# Reshaping a nanobody against a Bacillus DUF5640 protein

The starting design is a 126-residue nanobody, and its target is a DUF5640 domain-containing protein from Bacillus. All structures and binding outcomes here are computed predictions; none has been measured.

Target sequence: MRFHKLLLASIFTLVLLAGCSSDSSKVVGEWVDQFGVMTFEFKKDGAYTLDSGYGGNEGTYEVDGKNLTLNFNDQTLKFAYNFNGDKLELKGEGDVQPIVLTKVE

Starting nanobody: EVQLVESGGGLVQAGDSLRLSCTASGRTSPFRVDAWFRQAPGKEREFVSVIRLGDGRTDYADSVRGRFSISADSAKNTVYLQMNSLKPEDTAVYYCAVSVIVLDEDGNIIDISLHWGQGTQVTVSS

In silico complex, binder last:
Amino acid sequence: MRFHKLLLASIFTLVLLAGCSSDSSKVVGEWVDQFGVMTFEFKKDGAYTLDSGYGGNEGTYEVDGKNLTLNFNDQTLKFAYNFNGDKLELKGEGDVQPIVLTKVE
Amino acid sequence: EVQLVESGGGLVQAGDSLRLSCTASGRTSPFRVDAWFRQAPGKEREFVSVIRLGDGRTDYADSVRGRFSISADSAKNTVYLQMNSLKPEDTAVYYCAVSVIVLDEDGNIIDISLHWGQGTQVTVSS
Repeated sequence: MRFHKLLLASIFTLVLLAGCSSDSSKVVGEWVDQFGVMTFEFKKDGAYTLDSGYGGNEGTYEVDGKNLTLNFNDQTLKFAYNFNGDKLELKGEGDVQPIVLTKVE
Repeated sequence: EVQLVESGGGLVQAGDSLRLSCTASGRTSPFRVDAWFRQAPGKEREFVSVIRLGDGRTDYADSVRGRFSISADSAKNTVYLQMNSLKPEDTAVYYCAVSVIVLDEDGNIIDISLHWGQGTQVTVSS
């Protein structure tokens, strides 16, 4: 086992410990956008996948009570999040409308 | 910024047809998804139809399947909703919406932005 794998495991553990049990638990699962095109999956171990049929990415996510942040390839996508009933709303930066997600399960 | 302009709404009788248009301008991407939603008075906005411009795949709400058809003219940056066999239950404000997906060279999604038009009224009298 190389040092970089141990570092990844340590970082992953810290992300899990830093996550809020309530909101972090609520995001776990598979979600589809209101267009039926984009699929987000948030895993219990702090991993995510995002697929749009055109492309996608995967990496780690964080939930900090205000923002949901996706980390991939030294880049980030940051969304303000809001639970609205059974839906999860993600709003990017700027003057854009929220993505509204419905849980698939 | 993306701007969307809907047109083609109006007052029609049950059984009639209408064709809605949605023209996009500003920053766009070939990796976008165009959709129609509608909102009847006192109800939540509901999905009607979607087209993925990259591969032309479409989908429809069950309430309109077989009656409505979505299509695109990429050269004009325009998406159409052909509405046939209209019913009074189809009365609503119809909104076009665009999800613009930005990919890097490796196919990673690096940005997603969602845009709505202002809406066009469709009224179907019995």

Residues are numbered sequentially along each chain, without an antibody numbering scheme.

The binder's CDR3 lies across target strand residues M38, L50, F72 and I99, and forms backbone hydrogen bonds with target G56, N57 and Q97. Residues from all three CDRs and the framework surround target loop residue F35, and all three CDRs also reach target Y54. Each round mutates the current lead, initially this design.

## Round 1: V98W and I112W

In CDR3, V98 grazes target F35, while I112 rests against target M38 and I99. Is the binder predicted to bind better with V98W and I112W?

Result: No, predicted binding is worse. W98 still only grazes target F35. W112 adds target F40, L77 and F79, but binder N108 loses target N57 and L114 shifts from target Q97 toward I99. The extra bulk may unsettle the loop, though neither mutation is tested alone.

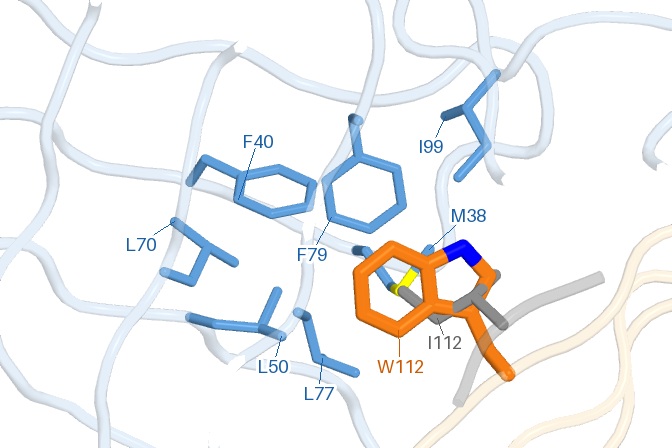
I112W near target M38, F40, L77, F79 and I99, with the old side chain gray, the new one orange and target residues blue. These views use one predicted model apiece and draw its polar contacts as dashes; the description keeps to bonds found in a majority of the models.

## Round 2: A35P, I101F and I110V

A35 in CDR1 touches target F35. In CDR3, I101 meets target M38 and Y54, and I110 meets target F72. Do A35P, I101F and I110V improve the design?

Result: It appears not; modelled binding worsens sharply. All three keep their partners, and F101 adds target S52. However, binder V33 and V50 lose target F35, and L103 loses target Y54. Proline's constrained backbone or the larger ring could be displacing neighbors.

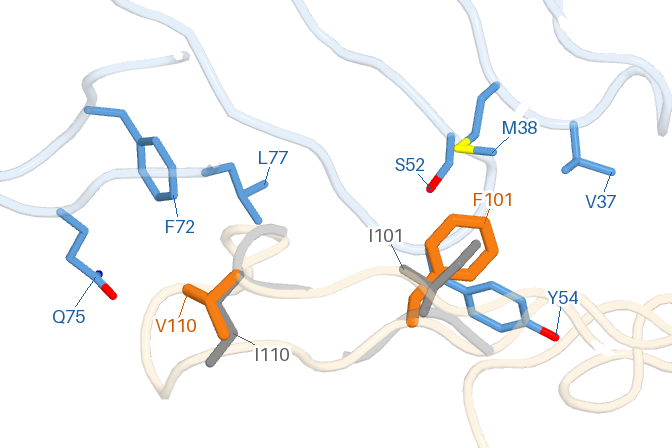
I101F and I110V near target M38, S52, Y54 and F72.

## Round 3: S99L

The small, polar S99 in CDR3 sits against target F35. Might S99L make this a weaker binder?

Result: Not weaker; it is predicted to be stronger, and becomes the current lead. L99 keeps target F35 and reaches M38 and I99. Binder S113 also gains target V96, and L114 gains target I99. Leucine probably fills a hydrophobic space that serine leaves open.

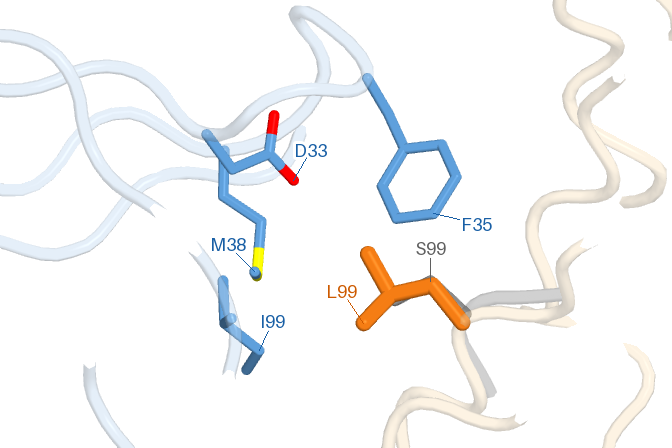
S99L among target D33, F35, M38 and I99.

## Round 4: V33T, G54R and D111P

V33 in CDR1 contacts target F35 and V37, the backbone of G54 in CDR2 hydrogen-bonds to target Y54, and D111 in CDR3 brushes target L77. How do V33T, G54R and D111P change affinity?

Result: They probably lower it greatly. The complex cannot be modelled reliably, so there are no new contacts to interpret. Added polarity beside hydrophobic residues, a bulky charge or a proline in CDR3 could each contribute.

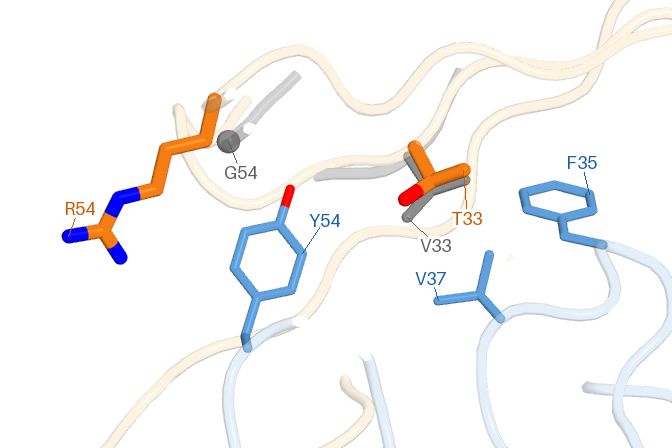
V33T and G54R with target F35, V37 and Y54.

## Round 5: D111M, I112W and L114W

In CDR3, D111 skims target L77 and I112 meets target M38 and I99. L114 touches target F35, Q97 and I99, and pairs with the Q97 backbone. What do D111M, I112W and L114W do to binding?

Result: They erode predicted binding severely. M111 finds no consistent partner, while W112 spreads across target residues including L50, L70 and F79. The backbone bonds from binder 114 to target Q97 and from G107 to target G56 both disappear. The tryptophans may be pushing CDR3 out of place.

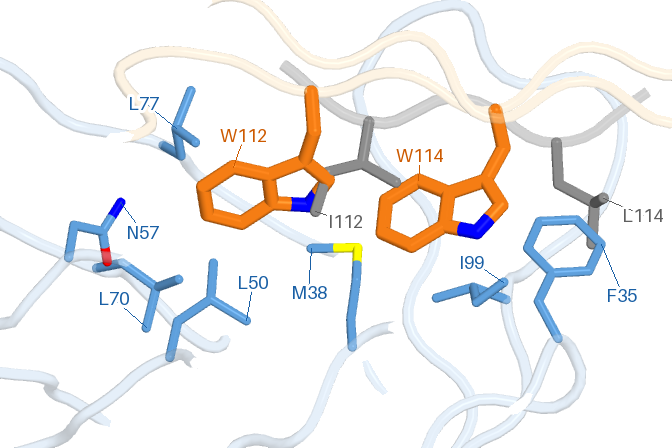
I112W and L114W near target F35, M38, L50, L70, L77 and I99.

## Round 6: D104S and I109E

In CDR3, D104 lightly touches target Q75. I109 nestles against target L50, G55 and G56, and its backbone bonds to target N57. Do D104S and I109E give a better, worse or equivalent binder?

Result: A far worse binder, by prediction. S104 only brushes target F72, and E109 has no lasting contact. Binder G107 loses its bond to target G56, and L103 leaves target Y54. The likeliest cause is the cost of burying a charge beside target L50, though D104S may contribute.

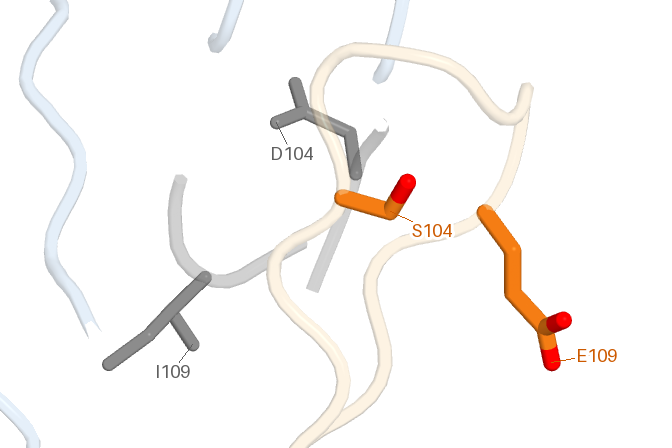
I109E and D104S, with the old binder overlaid on the new pose.

## Round 7: R52H

In the current lead, R52 of CDR2 touches target V37 and hydrogen-bonds to the backbone of target S52. Does R52H make it bind better?

Result: No, predicted binding is about the same, so the lead stays. H52 hydrogen-bonds to target Y54 instead, binder G54 loses its bond to that tyrosine, and L99 gains target V37. These exchanges may balance out.

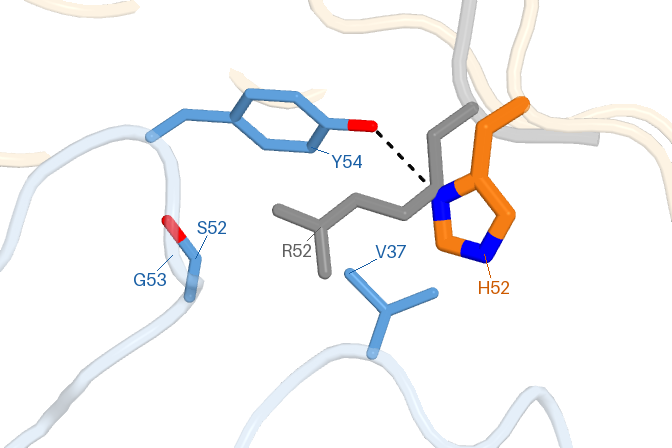
R52H beside target V37, S52, G53 and Y54.

## Round 8: R52E

R52E reverses the charge of the same arginine, which contacts target V37 and S52. Is the binder improved?

Result: It appears not; computed binding hardly changes. E52 keeps target V37 and bonds to target Y54, while binder G54 again loses its bond. Charge seems to matter little here.

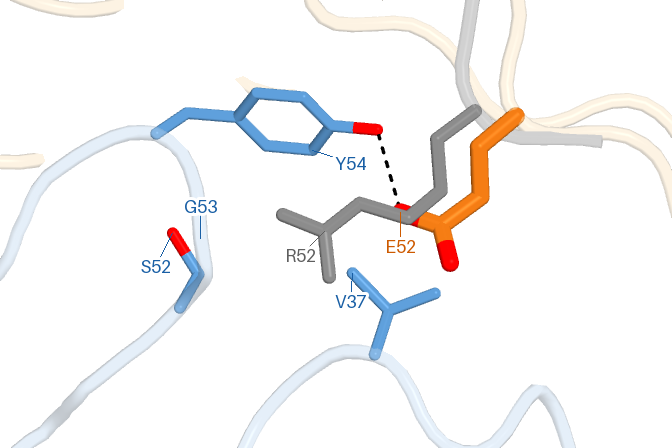
R52E beside target V37, S52, G53 and Y54.

## Round 9: F31I

F31 in CDR1 leans on target Y54. Would F31I weaken binding?

Result: Not weaker, just equivalent in the prediction. I31 still meets target Y54, although binder G54's bond to it lapses. This contact apparently does not require an aromatic ring.

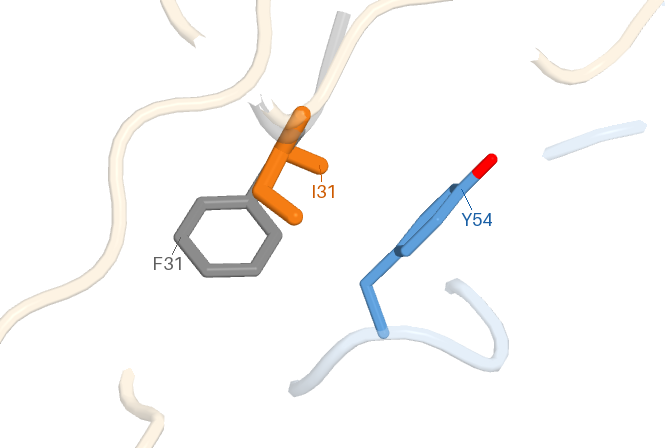
F31I next to target Y54.

## Round 10: R52Q, A97W and I112T

R52 contacts target V37 and S52. In CDR3, A97 touches target F35, and I112 touches target M38 and I99. How do R52Q, A97W and I112T affect affinity?

Result: They probably lower it. Q52 only skims target V37 and Y54, and T112 trades target I99 for F79. W97 meets target F35, as does binder F47, but V33 and L99 lose it. Since position 52 tolerates other changes, crowding at 97 or a smaller, more polar residue at 112 seems the likelier cause.

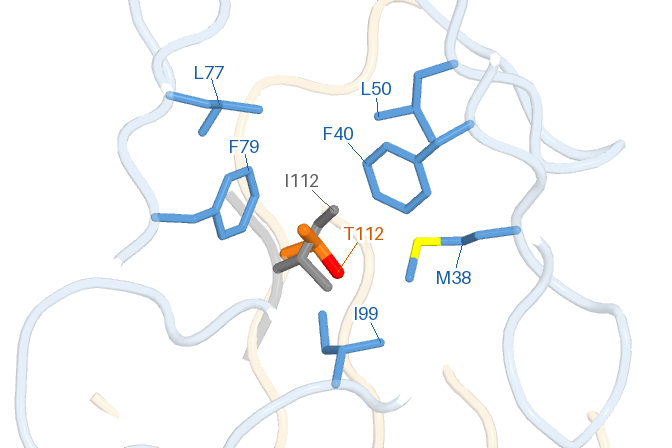
I112T near target M38, F79 and I99.

## Round 11: N108Q

N108 in CDR3 lies against target N57 and F72. What does N108Q do to binding?

Result: It leaves predicted binding much as it is. The longer amide makes only glancing contact with target G56, N57, F72 and N73, suggesting that a close fit here is dispensable.

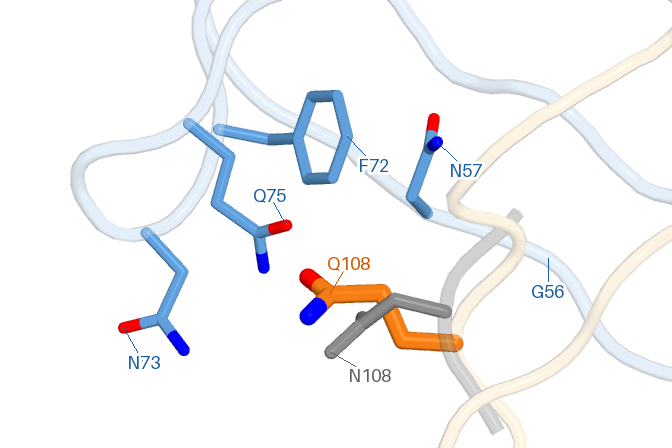
N108Q near target G56, N57, F72 and N73.

## Round 12: G54W and I109F

G54 bonds through its backbone to target Y54. I109 fits against target L50, G55 and G56 and bonds to N57. Are G54W and I109F better, worse or equivalent?

Result: Much worse, as modelled. W54 contacts target V37 and Y54. F109 keeps the backbone bond and exchanges target G55 for L77. Binder I101, however, loses both target M38 and Y54, so either ring may be wedging the surfaces apart.

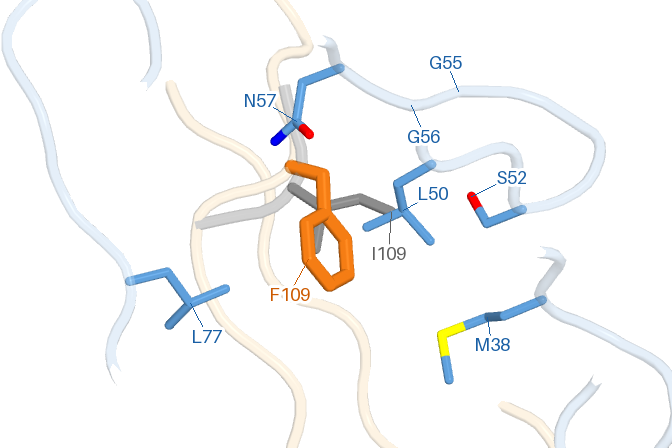
I109F near target L50, G55, G56, N57 and L77.

## Round 13: D104L, N108V and I112M

D104 grazes target Q75, N108 meets target N57 and F72, and I112 meets target M38 and I99. Does the design bind better with D104L, N108V and I112M?

Result: No, it is predicted to bind far worse. L104 has no stable partner, V108 keeps only target F72, and M112 adds target F79. Binder I101 loses target M38. These modest shifts do not explain so large a drop.

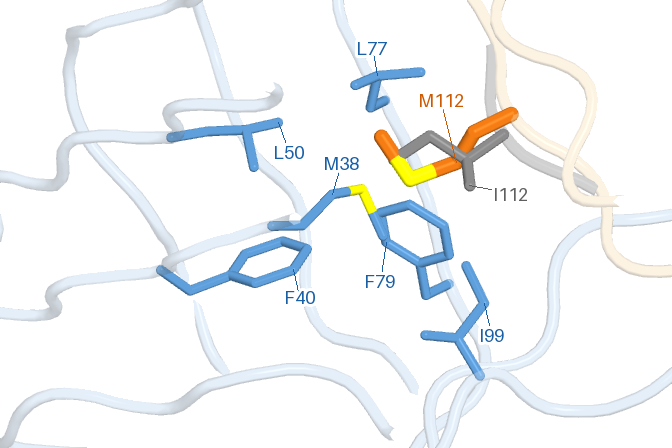
I112M near target M38, F79 and I99.

## Round 14: L114S

L114 touches target F35, Q97 and I99, and its backbone pairs with that of Q97. Does L114S improve the binder?

Result: It appears not; predicted binding holds level. S114 gives up target F35 and I99 but keeps Q97 and the backbone bond, while binder I112 gains target F79. The leucine side chain seems expendable.

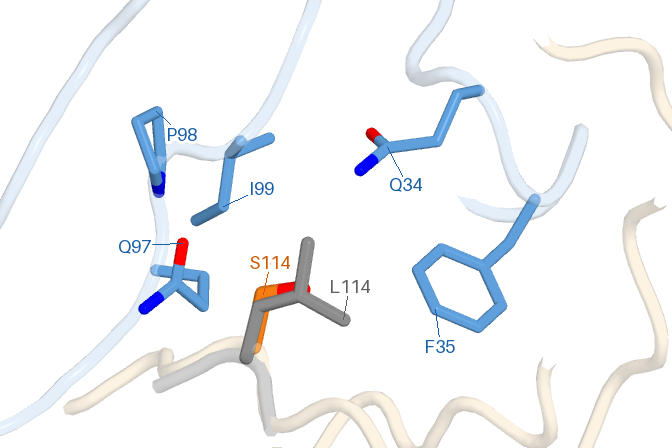
L114S near target F35, Q97 and I99.

## Round 15: V33I, L99W and N108L

V33 contacts target F35 and V37, L99 contacts target F35, M38 and I99, and N108 contacts target N57 and F72. Could V33I, L99W and N108L make a weaker binder?

Result: Yes, a weaker one is predicted. I33 adds target Y54, W99 adds a hydrogen bond to target D33, and L108 loses target F72. Binder I101 slips off target M38, and both G107 and I109 lose their hold on target G56. Tryptophan may overfill the space that suits leucine, though it is not tested alone.

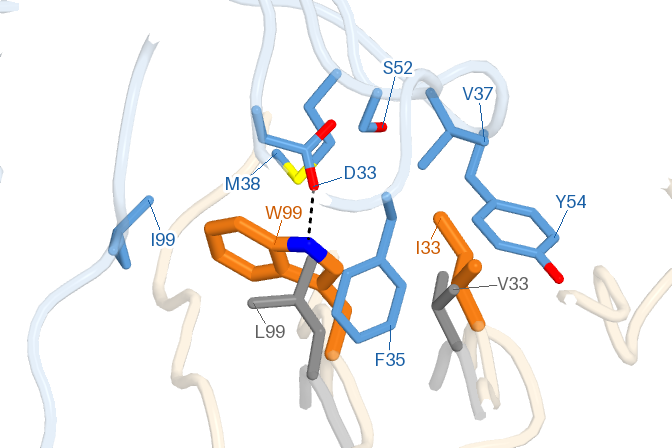
L99W and V33I near target D33, F35, V37, M38, Y54 and I99.

## Round 16: R52W and G107S

R52 contacts target V37 and S52, and G107 in CDR3 pairs backbone to backbone with target G56. How do R52W and G107S change affinity?

Result: They probably leave it unchanged. W52 lies against target V37 and Y54, and S107 preserves the backbone bond. Both sites seem to have room for these larger side chains.

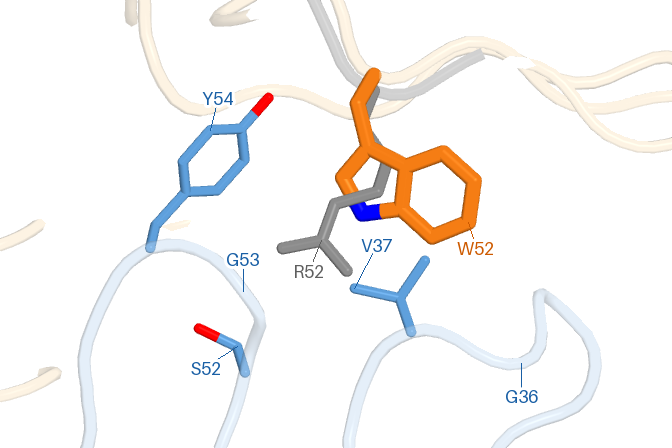
R52W beside target V37, S52 and Y54.

## Round 17: F31Y and L103Y

F31 in CDR1 and L103 in CDR3 both rest against target Y54. What effect do F31Y and L103Y have?

Result: They boost predicted binding, and both join the current lead. Y31 stays on target Y54, while Y103 touches target Y54 and G55 and hydrogen-bonds to target S52. Binder R52 gains a bond to target G36's backbone, although G54 and I101 lose target Y54. Tyrosine's ring and hydroxyl plausibly suit this partly polar loop, but the two mutations' contributions cannot be separated.

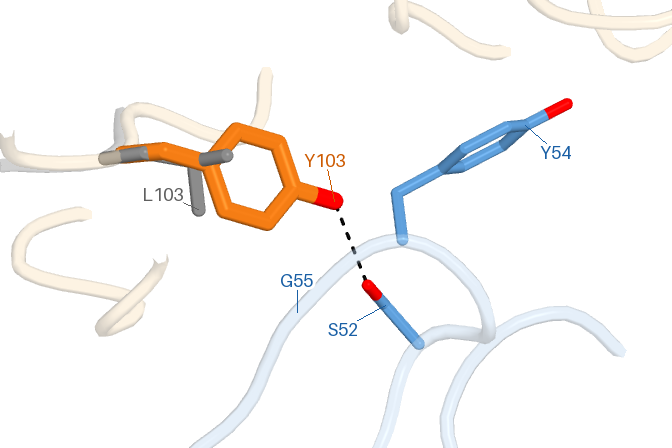
L103Y with target S52, Y54 and G55.

## Round 18: G54I, V100N and D111S

G54 now only brushes target Y54. In CDR3, V100 has no regular target partner, and D111 grazes target L77. Do G54I, V100N and D111S make a better, worse or equivalent binder?

Result: A better binder is predicted, and all three enter the current lead. Neither I54 nor N100 contacts the target consistently, and S111 still grazes target L77. Binder V33, R52 and N108 lose target F35, G36 and N57, respectively. The contacts do not explain the gain; altered loop shape or removing the charge at 111 might.

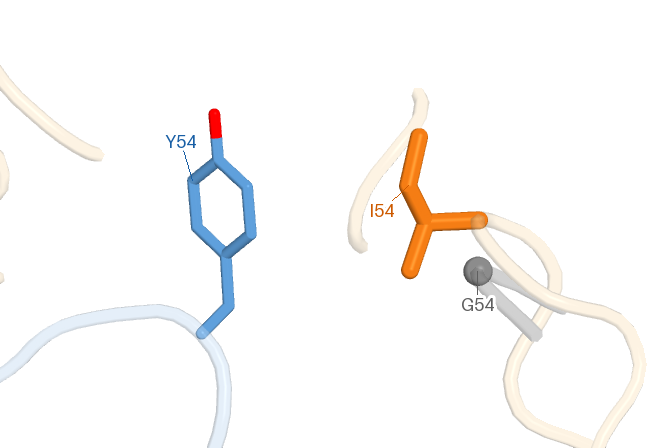
G54I near target Y54.

## Round 19: V50N

V50 in CDR2 makes slight contact with target F35. Does the design bind better with V50N?

Result: No, about the same by prediction, so V50 stays. N50 hydrogen-bonds to the backbone of target F35, perhaps gaining only enough to offset the water its amide must shed.

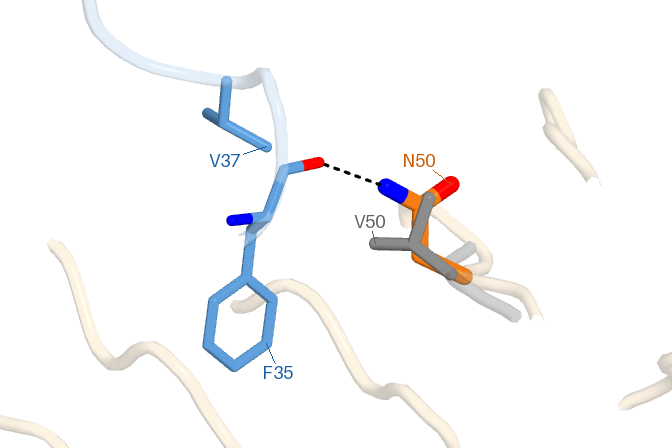
V50N near target F35 and V37.

## The final design

The best design comes from round 18 and carries F31Y, G54I, S99L, V100N, L103Y and D111S. It is predicted to bind far better than the start, with a confidently modelled interface.

Final nanobody: EVQLVESGGGLVQAGDSLRLSCTASGRTSPYRVDAWFRQAPGKEREFVSVIRLIDGRTDYADSVRGRFSISADSAKNTVYLQMNSLKPEDTAVYYCAVLNIVYDEDGNIISISLHWGQGTQVTVSS

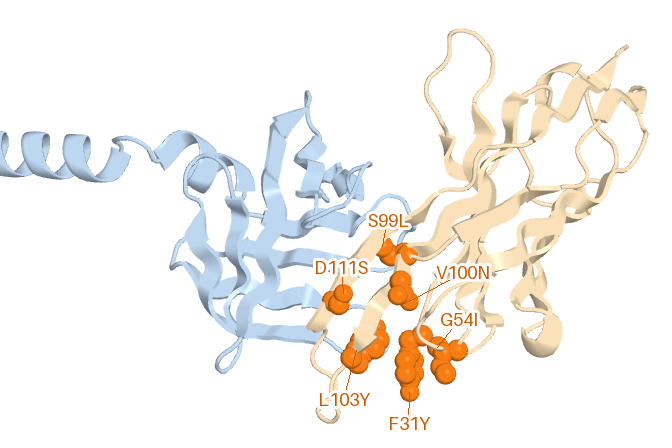
The whole final complex, with the target pale blue, the binder pale orange and side chains that differ from the start as orange spheres.

## What does this target want from a binder?

The predictions favor medium-sized hydrophobic side chains in CDR3. Leucine at binder 99, bridging target F35 and M38, is the only improvement isolated to one mutation. Binder I101 and I112 cover target M38, I109 meets target L50, and I110 meets target F72. Small A35 and A97, with framework F37, surround target F35.

At the target's S52–G55 loop, the predictions favor tyrosines at binder 31 and 103, which in the final model hydrogen-bond to target Y54 and S52, respectively. They also favor preserving the backbone bonds from binder 107 and 109 to target G56 and N57. Binder 52 accepts varied chemistry, and positions 31, 50, 107, 108 and 114 each tolerate a substitution.

The predictions argue against charge at binder 109, large rings at 97, 99, 101, 109 or 112, any of the tested replacements for I112, and prolines at 35 or 111, although each of these warnings comes from combined mutations. Extra contacts at one position tend not to pay when its neighbors lose theirs.